Substitutions in an antibody Fv modelled against a DUF493 domain-containing protein

The target was a DUF493 domain-containing protein from Bacteroidota.

Target sequence: MEPSQFRDLLNENNAWPSVYMFKFICPSDASTIAEVKGLFQGEISDLVMRDSSNGNYVSITIKTRVHDAGEVITYYEKASHIKGLMAL

Starting Fv, numbered sequentially along each chain: VH: QVQLQESGPGLVKPSETLSVTCTVSGGSKFSREVFWGWIRQPPGKGLEWIGSINVVGYTNYNPSLKSRVTISVDTSKNQFSLKLSSVTAADTAVYYCARYYAIQEEGDEVTLSKKFDHWGQGTLVTVSS VL: DIQMTQSPSTLSASVGDSVTITCRASQSISDDLAWYQQKPGKAPKLLIYKASTLQSGVPSRFSGSGSGTEFTLTISSLQPDDFATYYCQQTDIFPTTFGQGTKLEIK

Here is the predicted structure of the unmutated complex.
């Protein structure tokens, strides 16, 4: 998807600033989980983790305040470098 | 009900790029948890997953094809597309687009799922001189 | 990559029979297995996911079982509409992979 299309979708479905919900599917690996949490550097207003039924993955839901669509896109870009991480 | 329809070139010359587009209709929205995938089937043979994409741009590709594959989404047209570069006769197949939900939540647990619950009818692409 | 091996490759049966198709994974996939039906010239249709959960709209004569590396699809009281090719799919890890198929033919 082109970044401008994703920005337009974010702007159509959100009013800024707001609390944005990030969701990731992460391997059940302590270092990978720590990398995901580290992206947000204490900006987290809510964190929920749920194990998958077979224990191989964890669902990580992070809510954080963002000021615009660009900030959301930046989080996804940083997350894209984490090996094995699925961004939702 | 969601409906998927592939459209493709029918015939592609060796070394060129194969391009197939899937149009999504029937009231489905591009939600974050939905993945749109490509699966191919050479005539008379089995199924091979090529890759998938979601609305936030997360892609996952079969390692066997990763160097030649690009999947993209255009939400303004309700379409997602496959490009496979440097094709050979081995790339002759019926190309299917299909949908899956990445996760299913029940109670306190999350179930990962890569089940393809909706498929297009498929489009044959032949690679020949 | 996880290799999925189906048996038998071809199965002949009559209307009213019960048949069982087996799928073996090269490593444990827990219960992350799906079954599909495919008729000639048509796309696959999802029958079962998570090894034993029946997809909405699929007749109850289809059932699945298994965990780990061994899985079965059972079709009881075969109907004419059931003569098709069946595929299993591991849904545990990427790349998701399919078995080679089992063709169910009318005797």
């Amino acid at each position: 998807m082109e970044p401008s299309q994703f920005r337009d979708l974010l702007n159509e479905n959100n009013a800024w600033p707001s609390v944005y919900m990030f969701k990731f599917i992460c391997p059940s690996d302590a270092s990978t989980i720590a990398e995901v949490k580290g992206l947000f550097q204490g900006e987290i207003s809510d964190l929920v983790m749920r194990d998958s039924s077979n224990g191989n993955y964890v669902s990580i839901t992070i809510k954080t305040r963002v000021h615009d669509a660009g900030e959301v896109i930046t989080y996804y870009e940083k997350a894209s470098h984490i090996k094995g991480l699925m961004a939702l | 009900q969601v409906q998927l329809q592939e459209s493709g070139p029918g015939l592609v010359k060796p070394s060129e790029t194969l391009s197939v587009t899937c149009t999504v209709s029937g009231g489905s929205k591009f939600s974050r948890e939905v993945f749109w995938g490509w699966i191919r089937q050479p005539p008379g043979k089995g199924l091979e997953w090529i890759g998938s994409i979601n609305v936030v741009g997360y892609t996952n590709y079969n390692p066997s094809l990763k160097s030649r594959v690009t999947i993209s989404v255009d939400t303004s047209k309700n379409q997602f597309s496959l490009k496979l570069s440097s094709v050979t006769a081995a790339d002759t197949a019926v190309y299917y687009c299909a949908r899956y939900y990445a996760i299913q939540e029940e109670g306190d647990e999350v179930t990962l799922s890569k089940k393809f619950d909706h498929w297009g009818q498929g489009t044959l692409v032949t690679v020949s001189s | 990559d996880i290799q999925m091996t189906q048996s038998p490759s071809t199965l002949s049966a009559s209307v009213g029979d019960s048949v069982t198709i087996t799928c073996r994974a090269s490593q444990s996939i827990s219960d992350d297995l799906a079954w599909y039906q495919q008729k000639p010239g048509k796309a696959p249709k999802l029958l079962i996911y998570k090894a034993s959960t029946l997809q909405s709209g699929v007749p109850s004569r289809f059932s699945g079982s298994g965990s780990g590396t061994e899985f079965t699809l059972t079709i009881s009281s075969l109907q004419p509409d059931d003569f098709a090719t069946y595929y299993c799919q591991q849904t545990d890890i990427f790349p998701t992979t399919f078995g080679q198929g089992t063709k169910l033919e009318i005797k």

All structures and effects described here are a structural model's predictions, plausible but never verified by measurement.

The first mutant combined VH E33K, VH F35W and VL I93L. VH Glu33 had formed a salt bridge with target Lys23, VH Phe35 had rested on target Met86 and Leu88, and VL Ile93 had grazed target Tyr57. The predicted outcome was a strongly destabilized complex. No reliable pose emerged, but placing a lysine opposite another lysine plausibly turned attraction into repulsion.

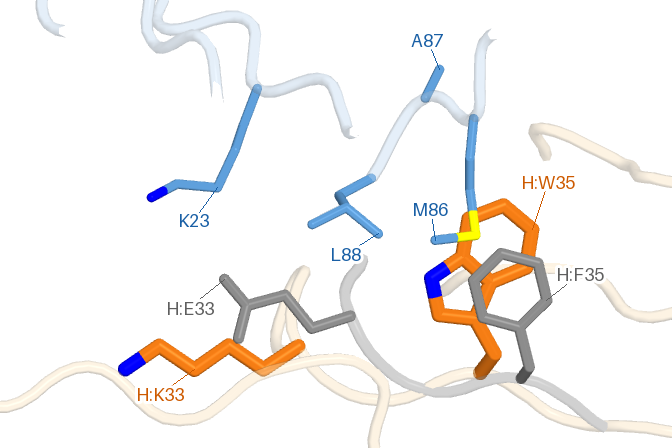
VH F35W and E33K near target Lys23, Met86 and Leu88, with old side chains gray, new ones orange and target residues blue. Only one of the repeated predictions is pictured each time, with dashes for its possible hydrogen bonds; only those that persist from model to model count as bonds in the text.

Next came VH R32K, N54H and G107W. VH Arg32 had hydrogen-bonded to target Tyr76 and the backbone of target Met21 and Leu88. VH Asn54 had bonded to the target Ala87 backbone, and VH Gly107 had skimmed target Arg50. This was probably a much worse binder. Its placement was uncertain, though lysine may have been unable to reproduce arginine's spread of hydrogen bonds.

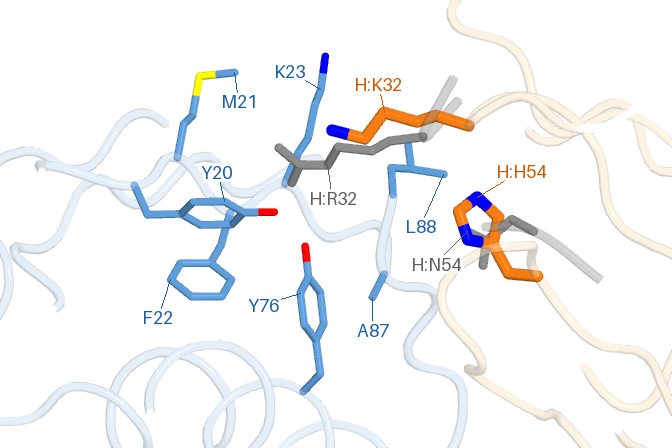
VH R32K and N54H near target Met21, Tyr76, Ala87 and Leu88.

VH F35E and E105L replaced the ring lying on target Met86 and Leu88 and the glutamate paired with target Lys23 and Arg50. The mutant was predicted to be affinity-lowering. It could not be positioned dependably; a charge beside hydrophobic residues and the loss of salt bridges were both possible causes.

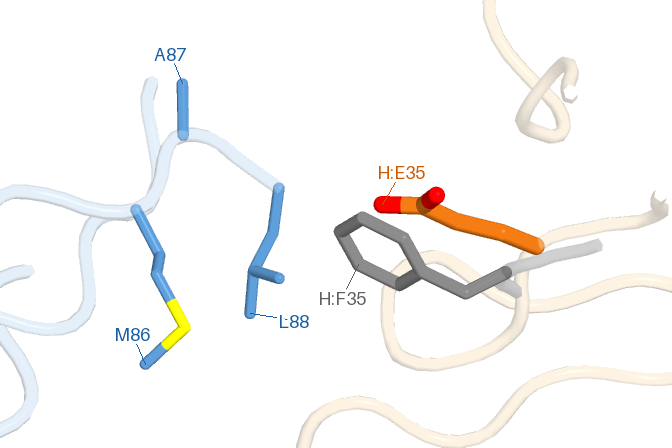
VH F35E near target Met86, Ala87 and Leu88.

VH L112P was tried with VL S30D and D32Y. VH Leu112 had leaned on target Tyr57, while VL Ser30 had brushed target Asn54 and VL Asp32 had hydrogen-bonded to it. Against the running best, still the starting design, the mutant likely lost on binding. Its geometry was unresolved, but proline may have distorted CDR-H3, and tyrosine may have crowded a small polar contact.

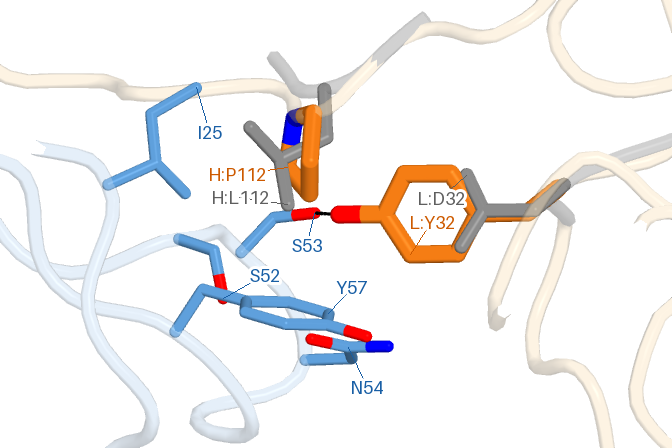
VH L112P and VL D32Y near target Ile25, Asn54 and Tyr57.

VH R32K and E105N were combined with VL D32H and D92L. The arginine had engaged target Met21, Tyr76 and Leu88, the glutamate target Lys23 and Arg50, and both aspartates target Asn54. In the model, the set seemed highly unfavorable to binding. No trustworthy arrangement was found, perhaps because so much polar pairing was disturbed at once.

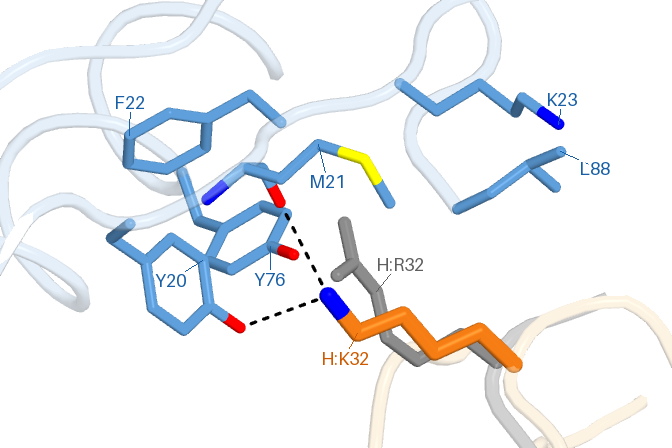
VH R32K near target Met21, Tyr76 and Leu88.

Another mutant carried VH E109K, VH L112V and VL F94R. VH Glu109 had lightly touched target Asp51 and Ser53, VH Leu112 had contacted target Tyr57, and VL Phe94 had lain on target Met86. The predicted outcome was a stabilized complex, and this became the running best. VH Lys109 settled against target Ser53, VH Val112 added target Ile25, and VL Arg94 kept the methionine contact. VL Ser30, Asp31 and Asp92 gained hydrogen bonds to target Asn56, Asn54 and Tyr57, respectively, suggesting a better-seated light chain.

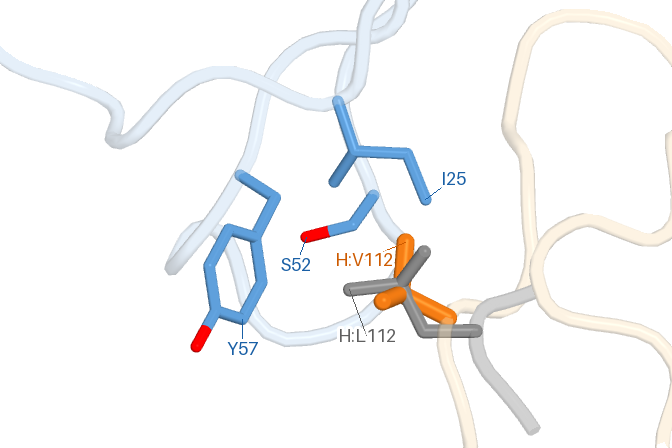
VH L112V near target Ile25, Ser52 and Tyr57.

VH A102Y and V110L followed. The alanine had grazed target Ile25 and Leu88; the valine had nestled among target Arg50, Ser52 and Ser59, pairing its backbone with target Asp51 and Ser53. The change was probably neutral for modelled binding and was not kept. VH Tyr102 reached target Met86 and Leu88, but VH Leu110 lost the target Asp51 bond and Arg50 packing, so gains and losses may have cancelled.

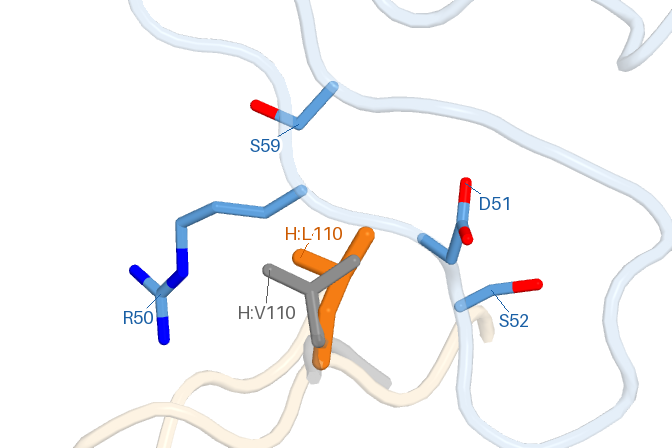
VH V110L near target Arg50, Asp51, Ser52 and Ser59.

VH N54R, D108N and K109P altered residues that had, respectively, brushed target Leu88, brushed target Arg50 and rested on target Ser53. The mutant was predicted to be sharply affinity-lowering. Its contacts could not be established. Proline might have strained the backbone pairing of neighboring VH Val110, or arginine might have been too long for its site.

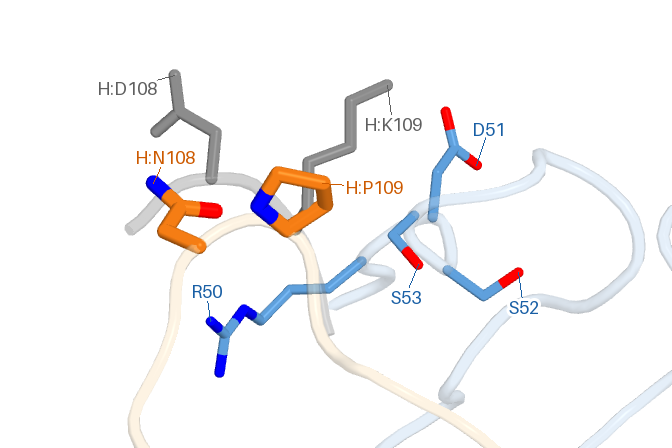
VH K109P and D108N near target Arg50, Asp51 and Ser53.

VH E33F, N54F and I103F came with VL R94Y. VH Glu33 had paired with target Lys23, VH Asn54 had skimmed target Leu88, VH Ile103 had covered target Ile25 and Leu88, and VL Arg94 had met target Met86. Against the running best, the mutant was expected to lose heavily on binding. No clear pose resulted; the missing negative charge and added aromatic bulk could each have contributed.

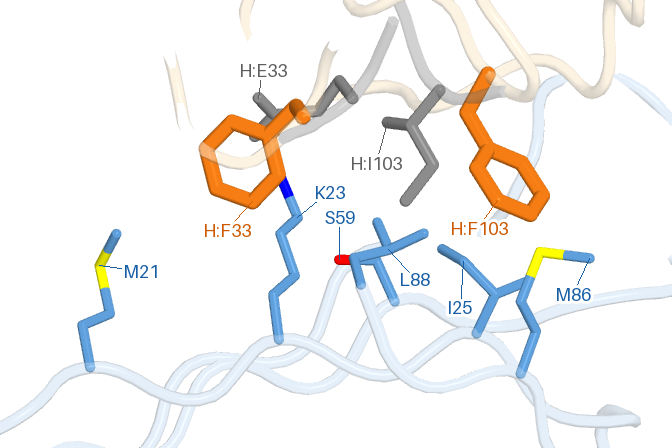
VH I103F and E33F near target Lys23, Ile25 and Leu88.

VH V34I and K114M changed CDR-H1 and CDR-H3 residues that had made no consistent target contact. Placed in the running best, the pair seemed favorable to predicted binding and was carried forward. Neither new residue engaged the target. VH Asn54 regained its bond to the target Ala87 backbone, VH Val56 reached target Leu88 and VH Val73 reached target Met1, while VL Ser30 and Asp31 lost their hydrogen bonds. The benefit was presumably indirect, perhaps through loop shape.

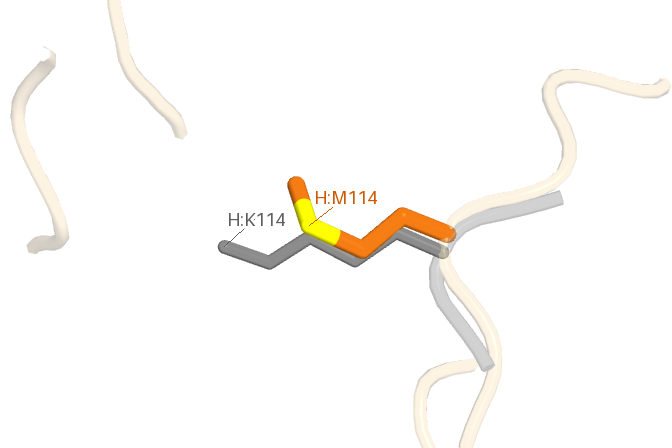
VH K114M, with no target residue close enough to be drawn.

In the mutant with VH V55I, V56I and A102P, VH Val56 had originally pressed on target Phe6 and Leu88. VH Val55 had grazed target Met1 and Leu9, and VH Ala102 target Ile25, Met86 and Leu88. The complex's computed stability was essentially unchanged, and the running best stood. VH Ile56 contacted target Phe6 and Tyr76, and VH Pro102 target Ile25 and Met86, but loss of the VH Glu33 salt bridge may have offset this packing.

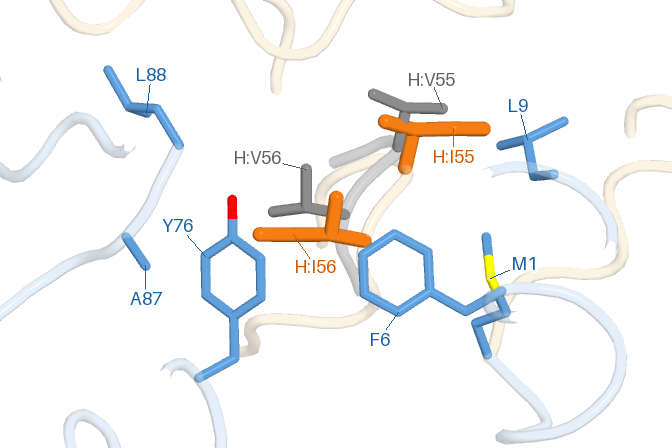
VH V56I and V55I near target Phe6, Leu9, Tyr76 and Leu88.

VH S31N and I103L were joined by VL S30Y. VH Ser31 had lacked a steady partner, VH Ile103 had lain on target Ile25 and Leu88, and VL Ser30 had just reached target Asn54. The model indicated a probably better binder, which became the running best. VH Leu103 additionally contacted target Lys23 and Ser59, and VL Tyr30 lay against target Asn54, while VH Asn31 stayed unengaged. Fuller coverage of the target's strands and loop may have outweighed packing lost elsewhere.

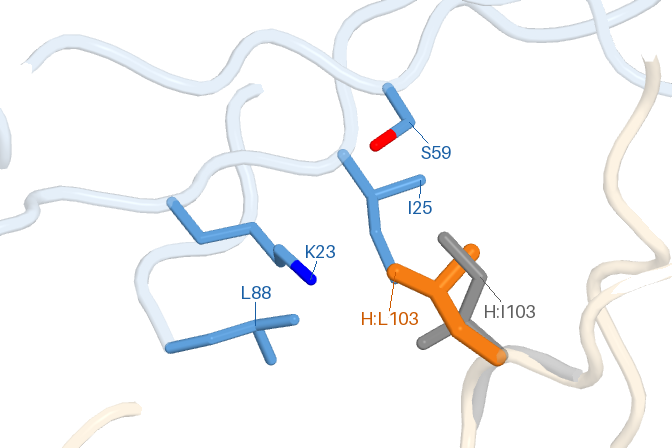
VH I103L near target Lys23, Ile25, Ser59 and Leu88.

The next mutant bore VH F30T and Y101P with VL D31T and P95T. Only VH Phe30 had steadily touched the target, at its helical Leu9 and Asn13. The set was predicted to be affinity-enhancing and was retained. VH Thr30 merely brushed target Asn13, and the other new residues made no lasting contact. However, VH Val110 and VL Tyr30 engaged target Ser53 more fully, and VL Asp92 hydrogen-bonded to target Tyr57. Reshaped loops may have favored this region over the helix, though no substitution could be credited alone.

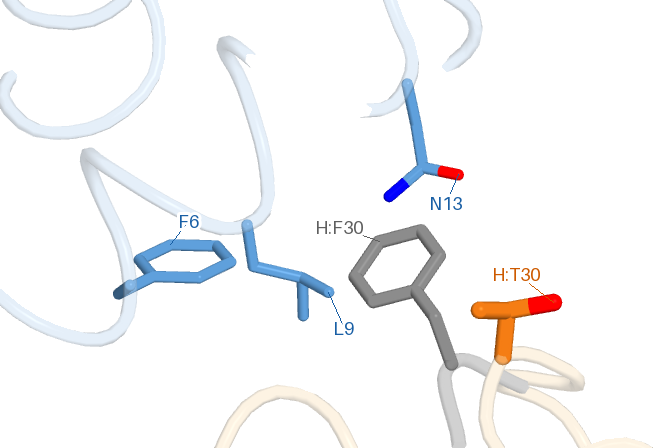
VH F30T near target Phe6, Leu9 and Asn13.

VH F35M, V56Y and V110Y were tested with VL Y30H. VH Phe35 had contacted target Met86 and Leu88, VH Val56 target Phe6 and Leu88, VH Val110 target Arg50 through Ser53 and Ser59, and VL Tyr30 target Ser53 and Asn54. Against the running best, the mutant lost badly on predicted binding. VH Tyr110 made extensive hydrogen bonds to the target backbone, yet VH Met35 and Tyr56 both let go of target Leu88, and VL His30 held only target Asn54. The new bonds apparently did not compensate for poorer fit elsewhere.

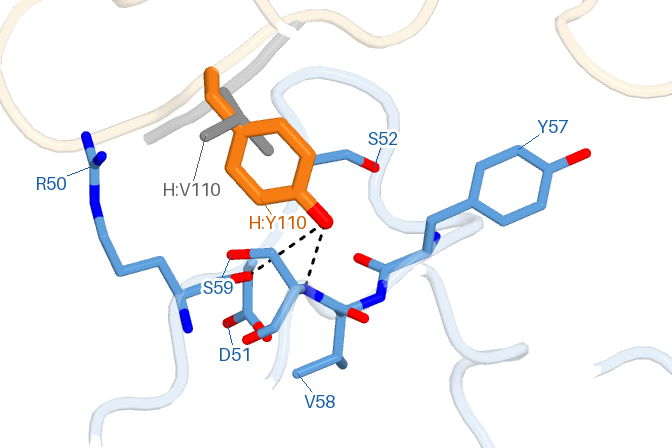
VH V110Y near target Arg50, Tyr57, Val58 and Ser59.

VH N54D, VH L103T and VL D32P followed. The asparagine had bonded to the target Ala87 backbone, the leucine had spanned target Lys23, Ile25 and Leu88, and the aspartate had bonded to target Asn54. Together they seemed very unfavorable to modelled binding. Both hydrogen bonds vanished, VH Thr103 scarcely reached target Ile25 and Leu88, and VH Phe35 and Val56 also left that leucine. Threonine was probably too short and polar for this patch, although the lost bonds may have mattered as much.

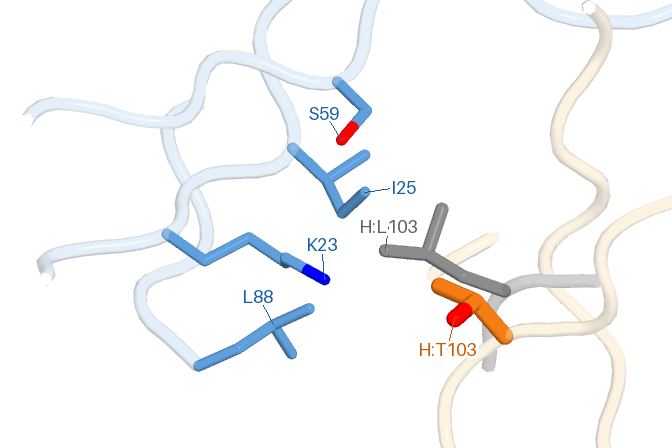
VH L103T near target Lys23, Ile25 and Leu88.

VH E33G was combined with VL Y30V and D92S. The glutamate had paired with target Lys23, the tyrosine had covered target Ser53 and Asn54, and the aspartate had bonded to target Tyr57. The predicted outcome was a greatly destabilized complex. Each smaller replacement made only glancing contact, suggesting that these positions needed both reach and matching chemistry.

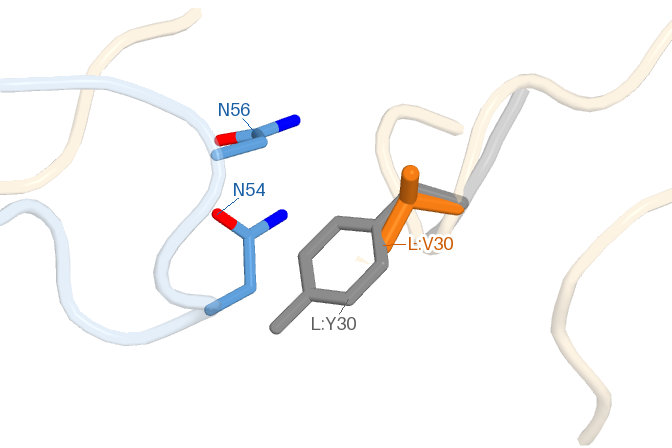
VL Y30V near target Asn54 and Asn56, with the old binder laid onto the new pose.

VH T30P came with VL D92Q and I93V. VH Thr30 had grazed target Asn13, VL Asp92 had bonded to target Tyr57, and VL Ile93 had rested on target Tyr57 and Met86. This was predicted to be a far worse binder. VL Val93 kept its packing and added a backbone hydrogen bond to target Tyr57, but VL Gln92 lost the aspartate's bond, and VH Val110 and VL Tyr30 loosened on target Ser53. A poorer fit along that loop was a plausible cause.

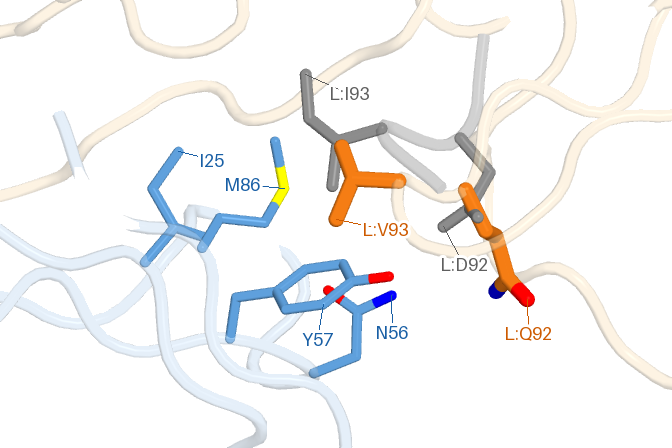
VL I93V and D92Q near target Asn56, Tyr57 and Met86.

VH T30V and E105D were tried with VL Y30F. The threonine had brushed target Asn13, the glutamate had paired with target Arg50, and the tyrosine had covered target Ser53 and Asn54, bonding to the serine's backbone. The mutant was predicted to be affinity-preserving and was not adopted. VH Asp105 kept the salt bridge, and VL Phe30 kept the packing without the bond, suggesting that the charge and the ring mattered more than exact length or the hydroxyl.

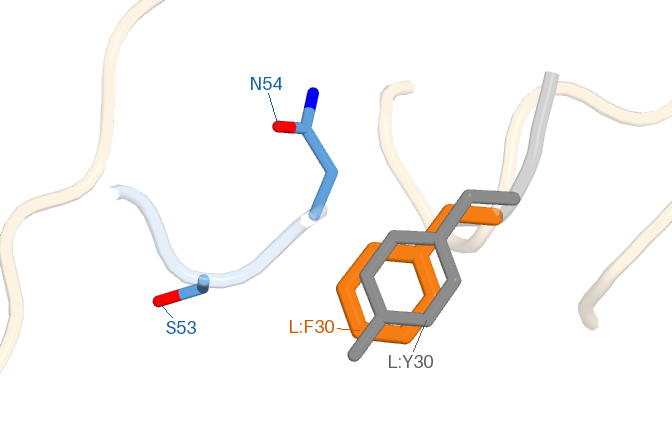
VL Y30F near target Ser53 and Asn54.

The overall best design carried VH F30T, S31N, V34I, Y101P, I103L, E109K, L112V and K114M with VL S30Y, D31T, F94R and P95T. It was predicted to bind far better than the starting design, with a confidently modelled interface.

Final sequence: VH: QVQLQESGPGLVKPSETLSVTCTVSGGSKTNREIFWGWIRQPPGKGLEWIGSINVVGYTNYNPSLKSRVTISVDTSKNQFSLKLSSVTAADTAVYYCARYPALQEEGDKVTVSMKFDHWGQGTLVTVSS VL: DIQMTQSPSTLSASVGDSVTITCRASQSIYTDLAWYQQKPGKAPKLLIYKASTLQSGVPSRFSGSGSGTEFTLTISSLQPDDFATYYCQQTDIRTTTFGQGTKLEIK

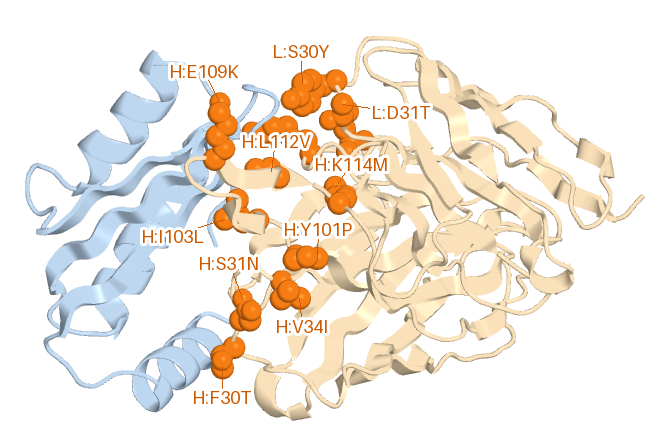
The whole final complex, with the target pale blue, the binder pale orange and side chains that differ from the start as orange spheres.

The predictions favored hydrophobic cover for target Phe6, Ile25, Tyr57, Met86 and Leu88, supplied by the ring of VH Phe35 and the aliphatic VH Val56, Leu103 and Val112 and VL Ile93. Around this packing they favored acids at VH 33 and 105 opposite target Lys23 and Arg50, with VH Arg32 and Asn54 hydrogen-bonding to the target backbone. Along target Asp51 to Tyr57, they favored backbone pairing by a modest aliphatic residue at VH 110, tyrosine or phenylalanine at VL 30, and hydrogen-bonding aspartates at VL 32 and 92.

The disfavored mutants removed or reversed those charges, exchanged VH Arg32 for lysine, replaced VH Asn54, put polar or oversized residues on the hydrophobic patch, or placed proline at VH 109, VH 112 or VL 32, although proline was tolerated at VH 101 and 102. Because every mutant combined substitutions, each single-position preference remained an inference.